The target was the head-tail adaptor protein from Bacillaceae.

Target sequence: MNEYPHTIIFQQKTKIPDGSGGFTEDWATFKVVEALVQPLSGSKYFLAQQIQSKINYKIFMDFDSEINFKFRINYNGKILKIDAPIDQGGLEEVLCLLCVSEVSQ

Starting minibinder: SKAEEIARVKRRLRRRLIRALRRIEEKARRGEISEEESVELFDEVEASYSRELKKALKRILSS

Computed backbone of the complex, before any changes:
């Protein structure tokens, strides 16, 4: 069928009326996408060598110009912040997302 | 047309890339290779994809 083994949910901030003429912010589903999720879990020498940063997930999906760093990702209840969207190969075919997982929501 | 050839090559190489990455992820999840090894293999497959894509486009556009 398709080659992607995982499903991710892109969410965007939205304003929800609070019932008193003001608003609160919440995260609403923007798009559900099939993807490959690669954890970059806790190898100390890899982190020391490559990343001084908090990047701990890479995600591969079909290129989609609507996806950018404003969205967050829900992957099986795990919330990922997009640090960088990368056009893999530069031909708008594969999007690679460098992500940071947040500990709790 | 050349545009159609380019589109077919892009789709084929994308599919090959994702299938290769999926296999590496599966092996790492099963413990058949280490996380370090899987990251290195991912990097190699990603680099190979970029090289093959550039090569194929150069050939099509120069024919």
């Amino acid at each position: 069928m398709n080659e992607y083994p995982h499903t991710i949910i892109f969410q965007q901030k939205t304003k929800i009326p609070d019932g008193s003429g003001g608003f609160t912010e919440d995260w609403a589903t923007f798009k559900v996408v099939e993807a490959l999720v690669q954890p970059l879990s806790g190898s100390k020498y890899f982190l020391a060598q490559q990343i001084q940063s908090k990047i701990n997930y890479k995600i591969f999906m079909d290129f989609d110009s609507e996806i950018n760093f404003k969205f967050r990702i829900n992957y099986n209840g795990k919330i990922l912040k997009i640090d960088a969207p990368i056009d893999q190969g530069g031909l708008e075919e594969v999007l690679c997302l460098l992500c940071v997982s947040e500990v709790s929501q | 047309s050349k545009a159609e050839e380019i589109a077919r090559v892009k789709r084929r190489l994308r599919r090959r890339l994702i299938r290769a990455l999926r296999r590496i992820e599966e092996k790492a999840r099963r413990g058949e290779i280490s996380e370090e090894e899987s990251v290195e293999l991912f990097d190699e497959v990603e680099a190979s994809y970029s090289r093959e894509l550039k090569k194929a486009l150069k050939r099509i556009l120069s024919s």

All structures and binding outcomes here were computed, and none has experimental support.

The first variant changed the binder's arginine 11 to alanine and arginine 14 to phenylalanine. Arg11 only grazed the target's Glu93, while Arg14 formed salt bridges with Asp62 and Glu93 and lay against Val94. Predicted affinity fell far below that of the starting design, and no reliable bound arrangement emerged. Placing an uncharged ring between two carboxylates was the likelier cause, although the mutations were not separated.

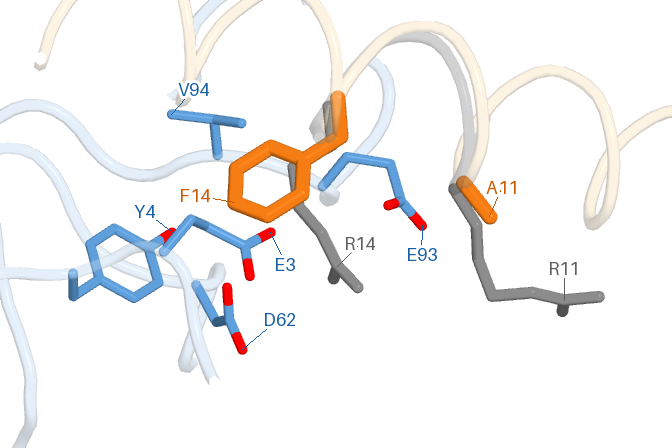
Arginine 14 to phenylalanine and arginine 11 to alanine, overlaid on the earlier pose near the target's Asp62, Glu93 and Val94, with old side chains gray, new ones orange and target residues blue. Each close-up shows one of several predicted models, with close polar atoms joined by dashes; the text counts only contacts that most of the models share.

The next variant changed isoleucine 18 to glycine, arginine 19 to lysine and glutamate 36 to tryptophan. Ile18 rested on the target's Glu3 and Tyr4, while Arg19 and Glu36 brushed its Glu3 and Ser43, respectively. This binder was predicted to engage the target far less tightly, with no dependable placement. Glycine removes a packing side chain and destabilizes helices, either of which may have contributed.

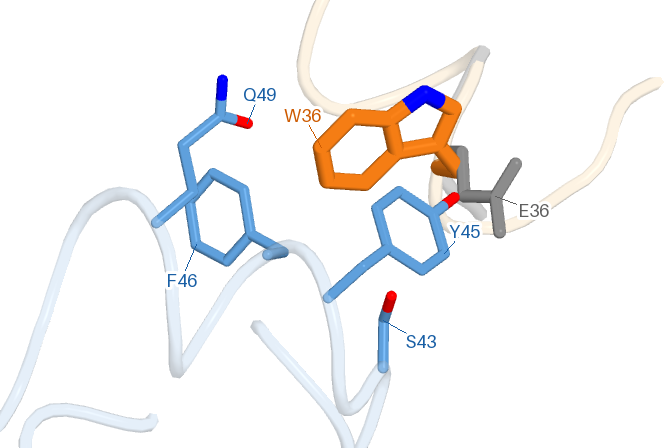
Glutamate 36 to tryptophan, overlaid on the earlier pose near the target's Ser43, Tyr45 and Phe46.

Isoleucine 18 to arginine was then paired with glutamate 35 to leucine, at a residue that hydrogen-bonded to the target's Ser41. The model showed a large loss in affinity and could not dock the binder convincingly. Leucine cannot make that hydrogen bond, and arginine may have fitted poorly where the compact isoleucine had packed.

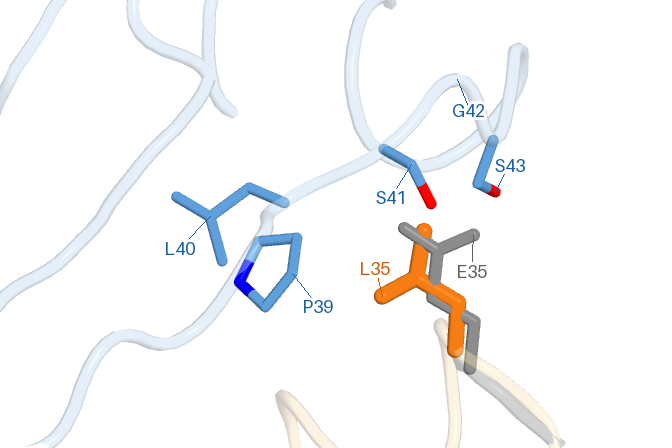
Glutamate 35 to leucine, overlaid on the earlier pose beside target residues Pro39 to Ser43.

Serine 38 to glutamate altered a residue of the second helix that barely reached the target's Gln38. Predicted affinity decreased. The glutamate found no lasting partner, the binder's Phe42 lost the target's Leu36 and Phe60, and its Glu46 lost a hydrogen bond to Gln88. The first helix gained some packing, suggesting that the binder had shifted at the second helix's expense.

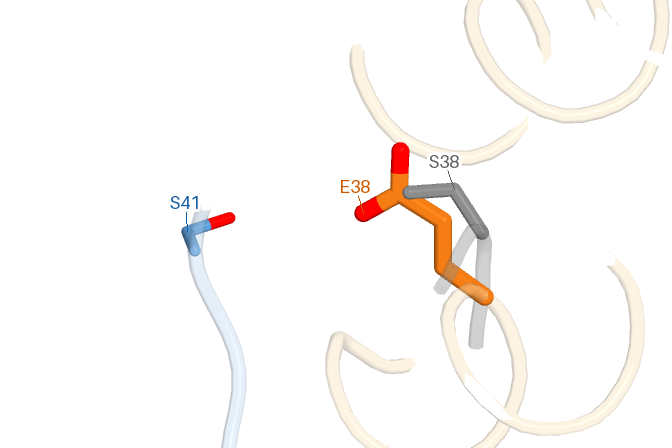
Serine 38 to glutamate, with the target's Ser41.

Arginine 15 to tyrosine came with tyrosine 49 to arginine. Arg15 skimmed the target's Glu3, and Tyr49 lay against its Gln88. The computed strength of binding shrank sharply, leaving the binding mode uncertain. Losing either the aromatic surface at 49 or the positive charge near Glu3 could have been responsible.

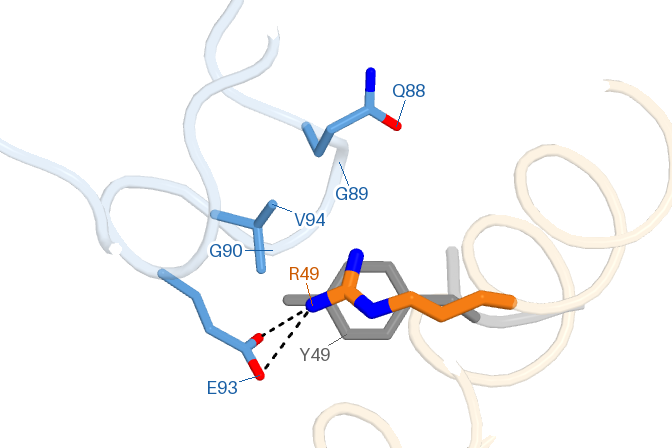
Tyrosine 49 to arginine, near the target's Gln88, Gly89 and Val94.

Three mutations followed: glutamate 25 to glutamine, serine 38 to histidine and serine 50 to valine. The old residues made only glancing contact with the target, Glu25 at His6 and Val37, Ser38 at Gln38, and Ser50 at Gly89. Together the changes boosted predicted binding, and this variant became the working design. Gln25 packed on the target's Leu36 and hydrogen-bonded to Gln38 and the Val37 backbone. His38 also hydrogen-bonded to Gln38 and lay against it, while Val50 covered Gln88 and Gly89. Unlike a carboxylate, an amide can donate hydrogen bonds as well as accept them, which plausibly suited the exposed strand, but no single mutation could be credited.

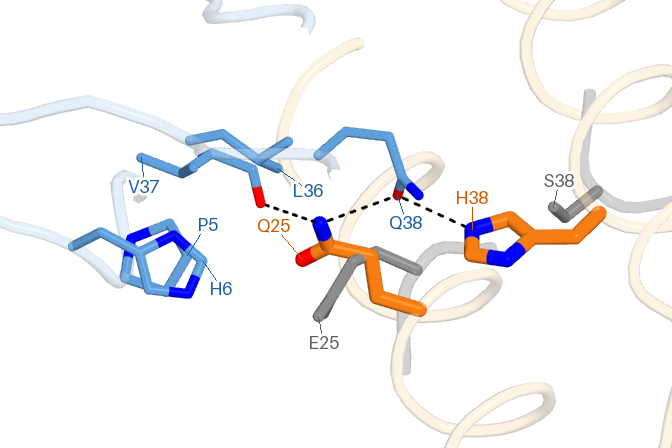
Glutamate 25 to glutamine and serine 38 to histidine, beside the target's Leu36, Val37 and Gln38.

Arginine 14 to isoleucine was made alone, at the residue bridging the target's Asp62 and Glu93 and touching Val94. Predicted affinity fell steeply relative to the working design, and no trustworthy complex formed. Together with the earlier phenylalanine variant, this suggested that hydrophobic bulk could not replace a positive charge at this acidic patch.

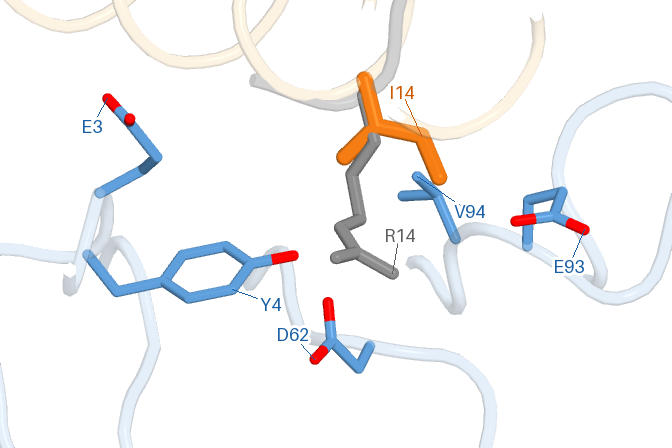
Arginine 14 to isoleucine, among the target's Asp62, Glu93 and Val94.

Another variant combined arginine 22 to threonine, glutamate 44 to alanine and arginine 59 to glutamate. Only Arg22 had steady contacts, hydrogen-bonding to the backbone of the target's Glu3 and packing on Pro5. The binder was predicted to hold the target less tightly. Thr22 scarcely reached Pro5 and Leu36, and the binder's Gln25 lost its Leu36 packing and its bond to Gln38. Threonine was probably too short to stand in for arginine.

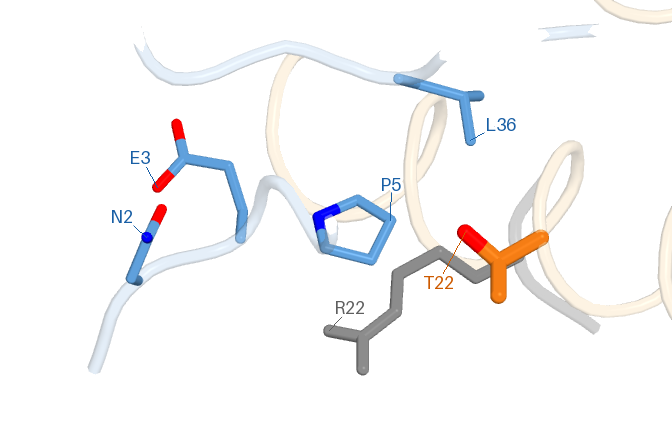
Arginine 22 to threonine, near the target's Glu3, Pro5 and Leu36.

Valine 39 to aspartate changed a second-helix residue that had no persistent contact with the target. The model showed a gain in affinity, and the mutation was kept. Asp39 hydrogen-bonded to the target's Ser41, and the binder's Lys10 regained its hold on Leu91, although Val50 and Lys54 lost some packing. A short carboxylate apparently suited this polar loop, where the target's Lys44 also offered a nearby positive charge.

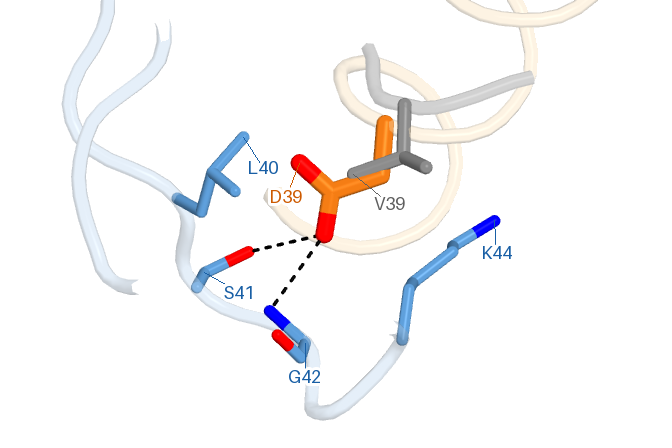
Valine 39 to aspartate, beside the target's Ser41 and Lys44.

Isoleucine 18 to leucine, glutamate 35 to isoleucine and phenylalanine 42 to tyrosine were introduced together. On the target, Ile18 touched Glu3 and Tyr4, Glu35 touched Ser41, and Phe42 sat on Leu36, Gln38 and Phe60. Expected affinity decreased greatly, and the binder's position was unresolved. A hydroxyl pushed into the largely nonpolar site around Phe42 was one possible cause among the three.

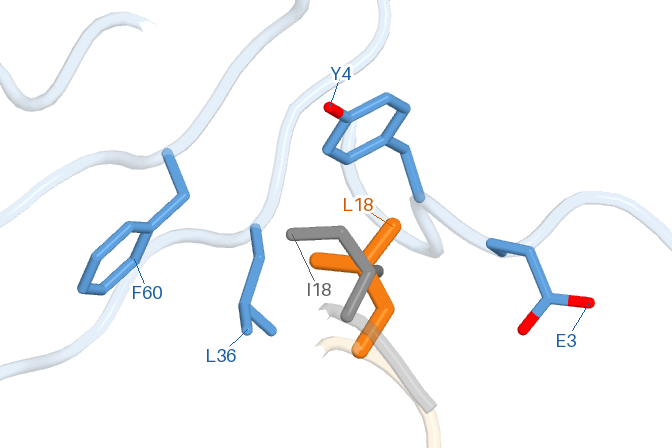
Isoleucine 18 to leucine, near the target's Glu3, Tyr4, Leu36 and Phe60.

Arginine 15 to lysine and leucine 57 to valine altered residues lying against the target's Glu3 and Leu91, respectively. The predicted strength of binding grew, and both mutations entered the working design. Lys15 still packed on Glu3, whereas Val57 only brushed Leu91. Elsewhere the binder's Asp43 gained a salt bridge to the target's Lys58, and its Lys10 lost one to Glu93. These exchanges did not clearly explain the gain.

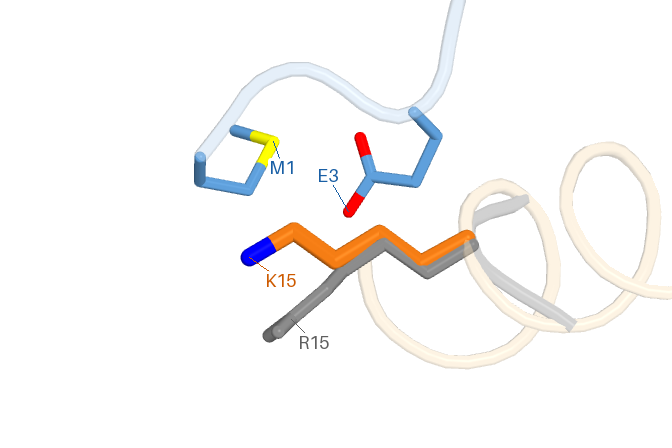
Arginine 15 to lysine, with the target's Met1 and Glu3.

Arginine 11 to lysine accompanied aspartate 43 to glutamate. Arg11 grazed the target's Glu93, and Asp43 formed salt bridges with its Lys44 and Lys58. In the prediction, the pair left binding essentially unaltered, and it was not adopted. Lys11 remained marginal, and Glu43 kept only the bridge to Lys44. Preserving both charges may have been enough.

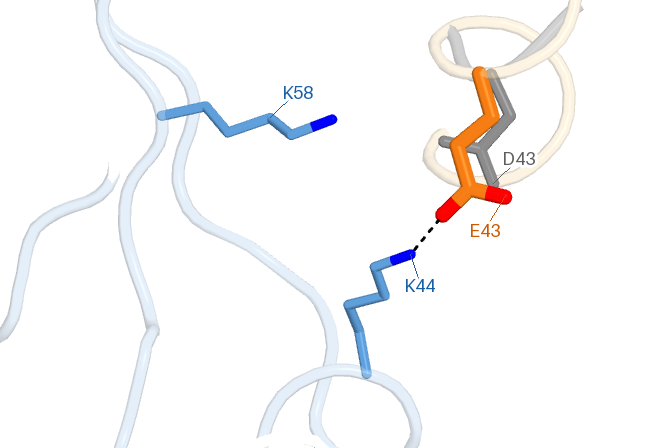
Aspartate 43 to glutamate, with the target's Lys44 and Lys58.

The next mutations were lysine 10 to glutamate, arginine 22 to glutamine and glutamate 40 to leucine. Lys10 hydrogen-bonded to the backbone of the target's Leu91 and packed on Leu91 and Glu93, Arg22 held Glu3 and Pro5, and Glu40 had no regular partner. Predicted affinity fell drastically, with no credible docking. Reversing a charge beside the target's Glu92 and Glu93 probably introduced repulsion, perhaps compounded by the loss of Arg22.

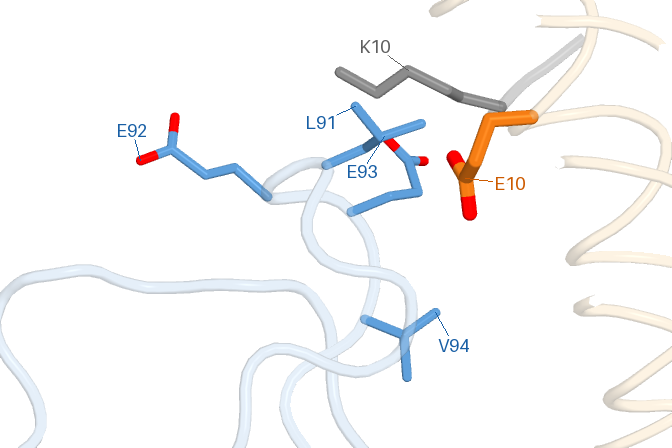
Lysine 10 to glutamate, overlaid on the earlier pose beside target residues Leu91 to Val94.

Isoleucine 18 to leucine recurred, now with leucine 53 to methionine and valine 57 to alanine. Ile18 packed on the target's Glu3 and Tyr4, Leu53 on Gly89 and Leu91, and Val57 just reached Leu91. This binder was modelled as engaging the target less tightly. Met53 kept its partners and Ala57 packed on Leu91, but Leu18 retained only Tyr4, and the binder's Arg14 no longer packed on Asp62. Despite new contacts elsewhere, the altered branching at 18 may have loosened the fit.

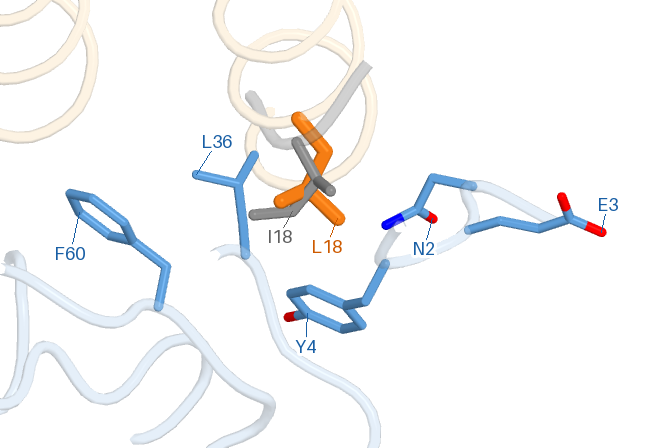
Isoleucine 18 to leucine, beside the target's Glu3 and Tyr4.

Arginine 22 to histidine was combined with glutamate 46 to phenylalanine. Arg22 held the target's Glu3 backbone and Pro5, while Glu46 formed a salt bridge with Lys58, hydrogen-bonded to Gln88 and lay on Phe60. The prediction showed a large loss in affinity. His22 packed on Pro5 and Leu36, and Phe46 on Phe60, Gln88 and Val94, but the polar bonds at both positions vanished, as did the hold of the binder's Lys10 on Leu91. Added ring packing apparently could not repay those losses.

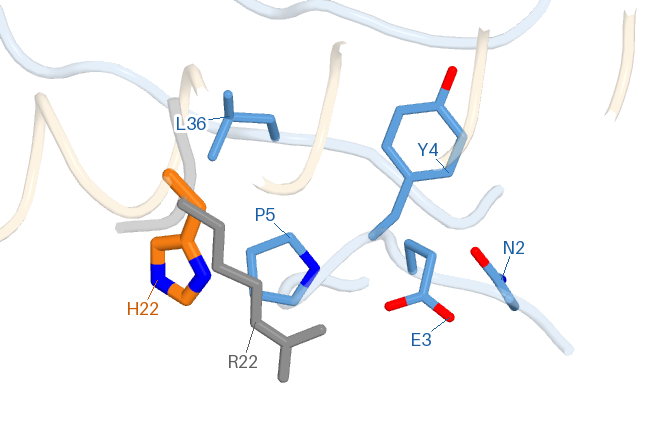
Arginine 22 to histidine, near the target's Glu3, Pro5 and Leu36.

Lysine 15 to valine, leucine 21 to tyrosine and glutamine 25 to leucine all fell in the first helix. Lys15 touched the target's Glu3, Leu21 touched Phe60, and Gln25 packed on Leu36 while bonding to Val37 and Gln38. Computed affinity decreased sharply. Val15 still met Glu3, and Tyr21 added Leu36 packing and a hydrogen bond to Gln88. Leu25, however, kept only Leu36, and the binder's Lys10 again left Leu91. The missing bonds to the strand, or crowding by the tyrosine, may have outweighed the additions.

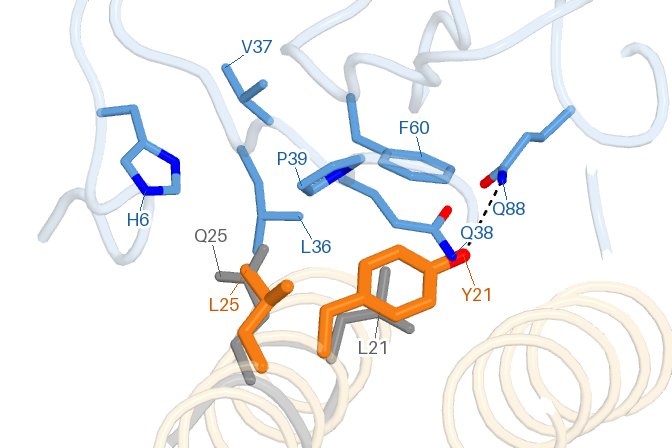
Glutamine 25 to leucine and leucine 21 to tyrosine, near the target's Leu36, Gln38, Phe60 and Gln88.

Arginine 16 to lysine and lysine 54 to glutamine changed two residues with no sustained target contact. The predicted strength of binding stayed about level, and the working design stood. Neither new residue engaged the target, which probably explained the tolerance, although the binder's Asp43 lost its bridge to Lys44.

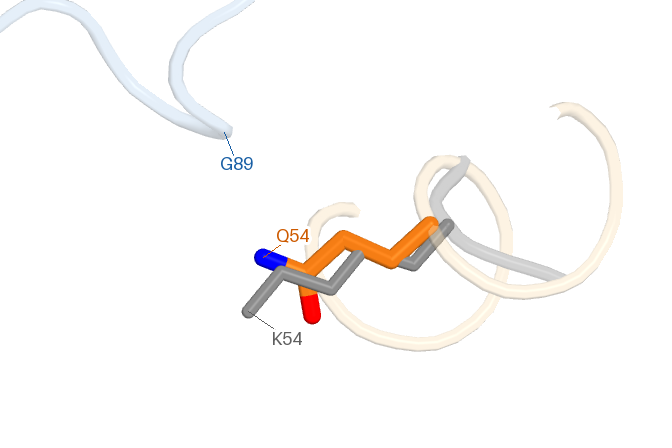
Lysine 54 to glutamine, with the target's Gly89.

The best design overall carried arginine 15 to lysine, glutamate 25 to glutamine, serine 38 to histidine, valine 39 to aspartate, serine 50 to valine and leucine 57 to valine. It was predicted to bind far better than the starting design, through a confidently modelled interface.

Final sequence: SKAEEIARVKRRLRKRLIRALRRIQEKARRGEISEEEHDELFDEVEASYVRELKKAVKRILSS

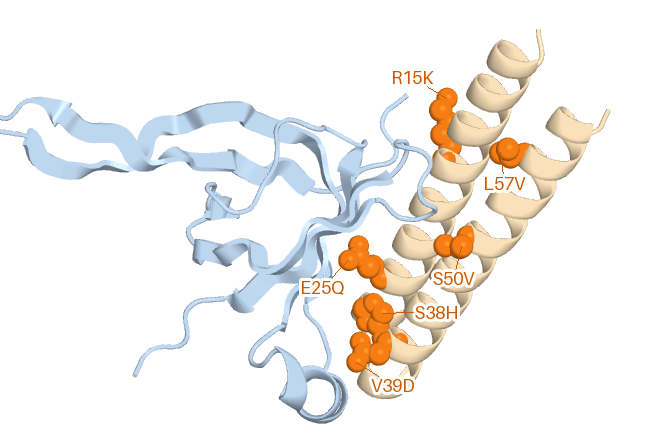
The final complex, with the target pale blue, the binder pale orange and side chains that differ from the start as orange spheres.

The predictions favored a binder with a nonpolar center bordered by matched charges and hydrogen bonds. At the center, the binder's Leu21 and Phe42 covered the target's Phe60, Ile18 met Glu3 and Tyr4, Leu17 and Tyr49 met Val94, and Val50 and Leu53 lay along the Gly89 loop. The target's acidic side called for long basic residues, most clearly Arg14 at Asp62 and Glu93, with Lys10 and Arg22 reaching the backbone of Leu91 and Glu3. Its Lys44 and Lys58 were matched by carboxylates at binder positions 43 and 46, its Ser41 by Asp39, and its Val37 and Gln38 by the hydrogen-bonding Gln25 and His38.

The predictions disfavored a hydrophobic residue at 14 and glutamate at 38. With less certainty, because the mutations came in groups, they also disfavored reversing the charge at 10, replacing Ile18 or Arg22, adding bulk or a hydroxyl at 21 or 42, and trading the polar bonds at 25 or 46 for nonpolar packing.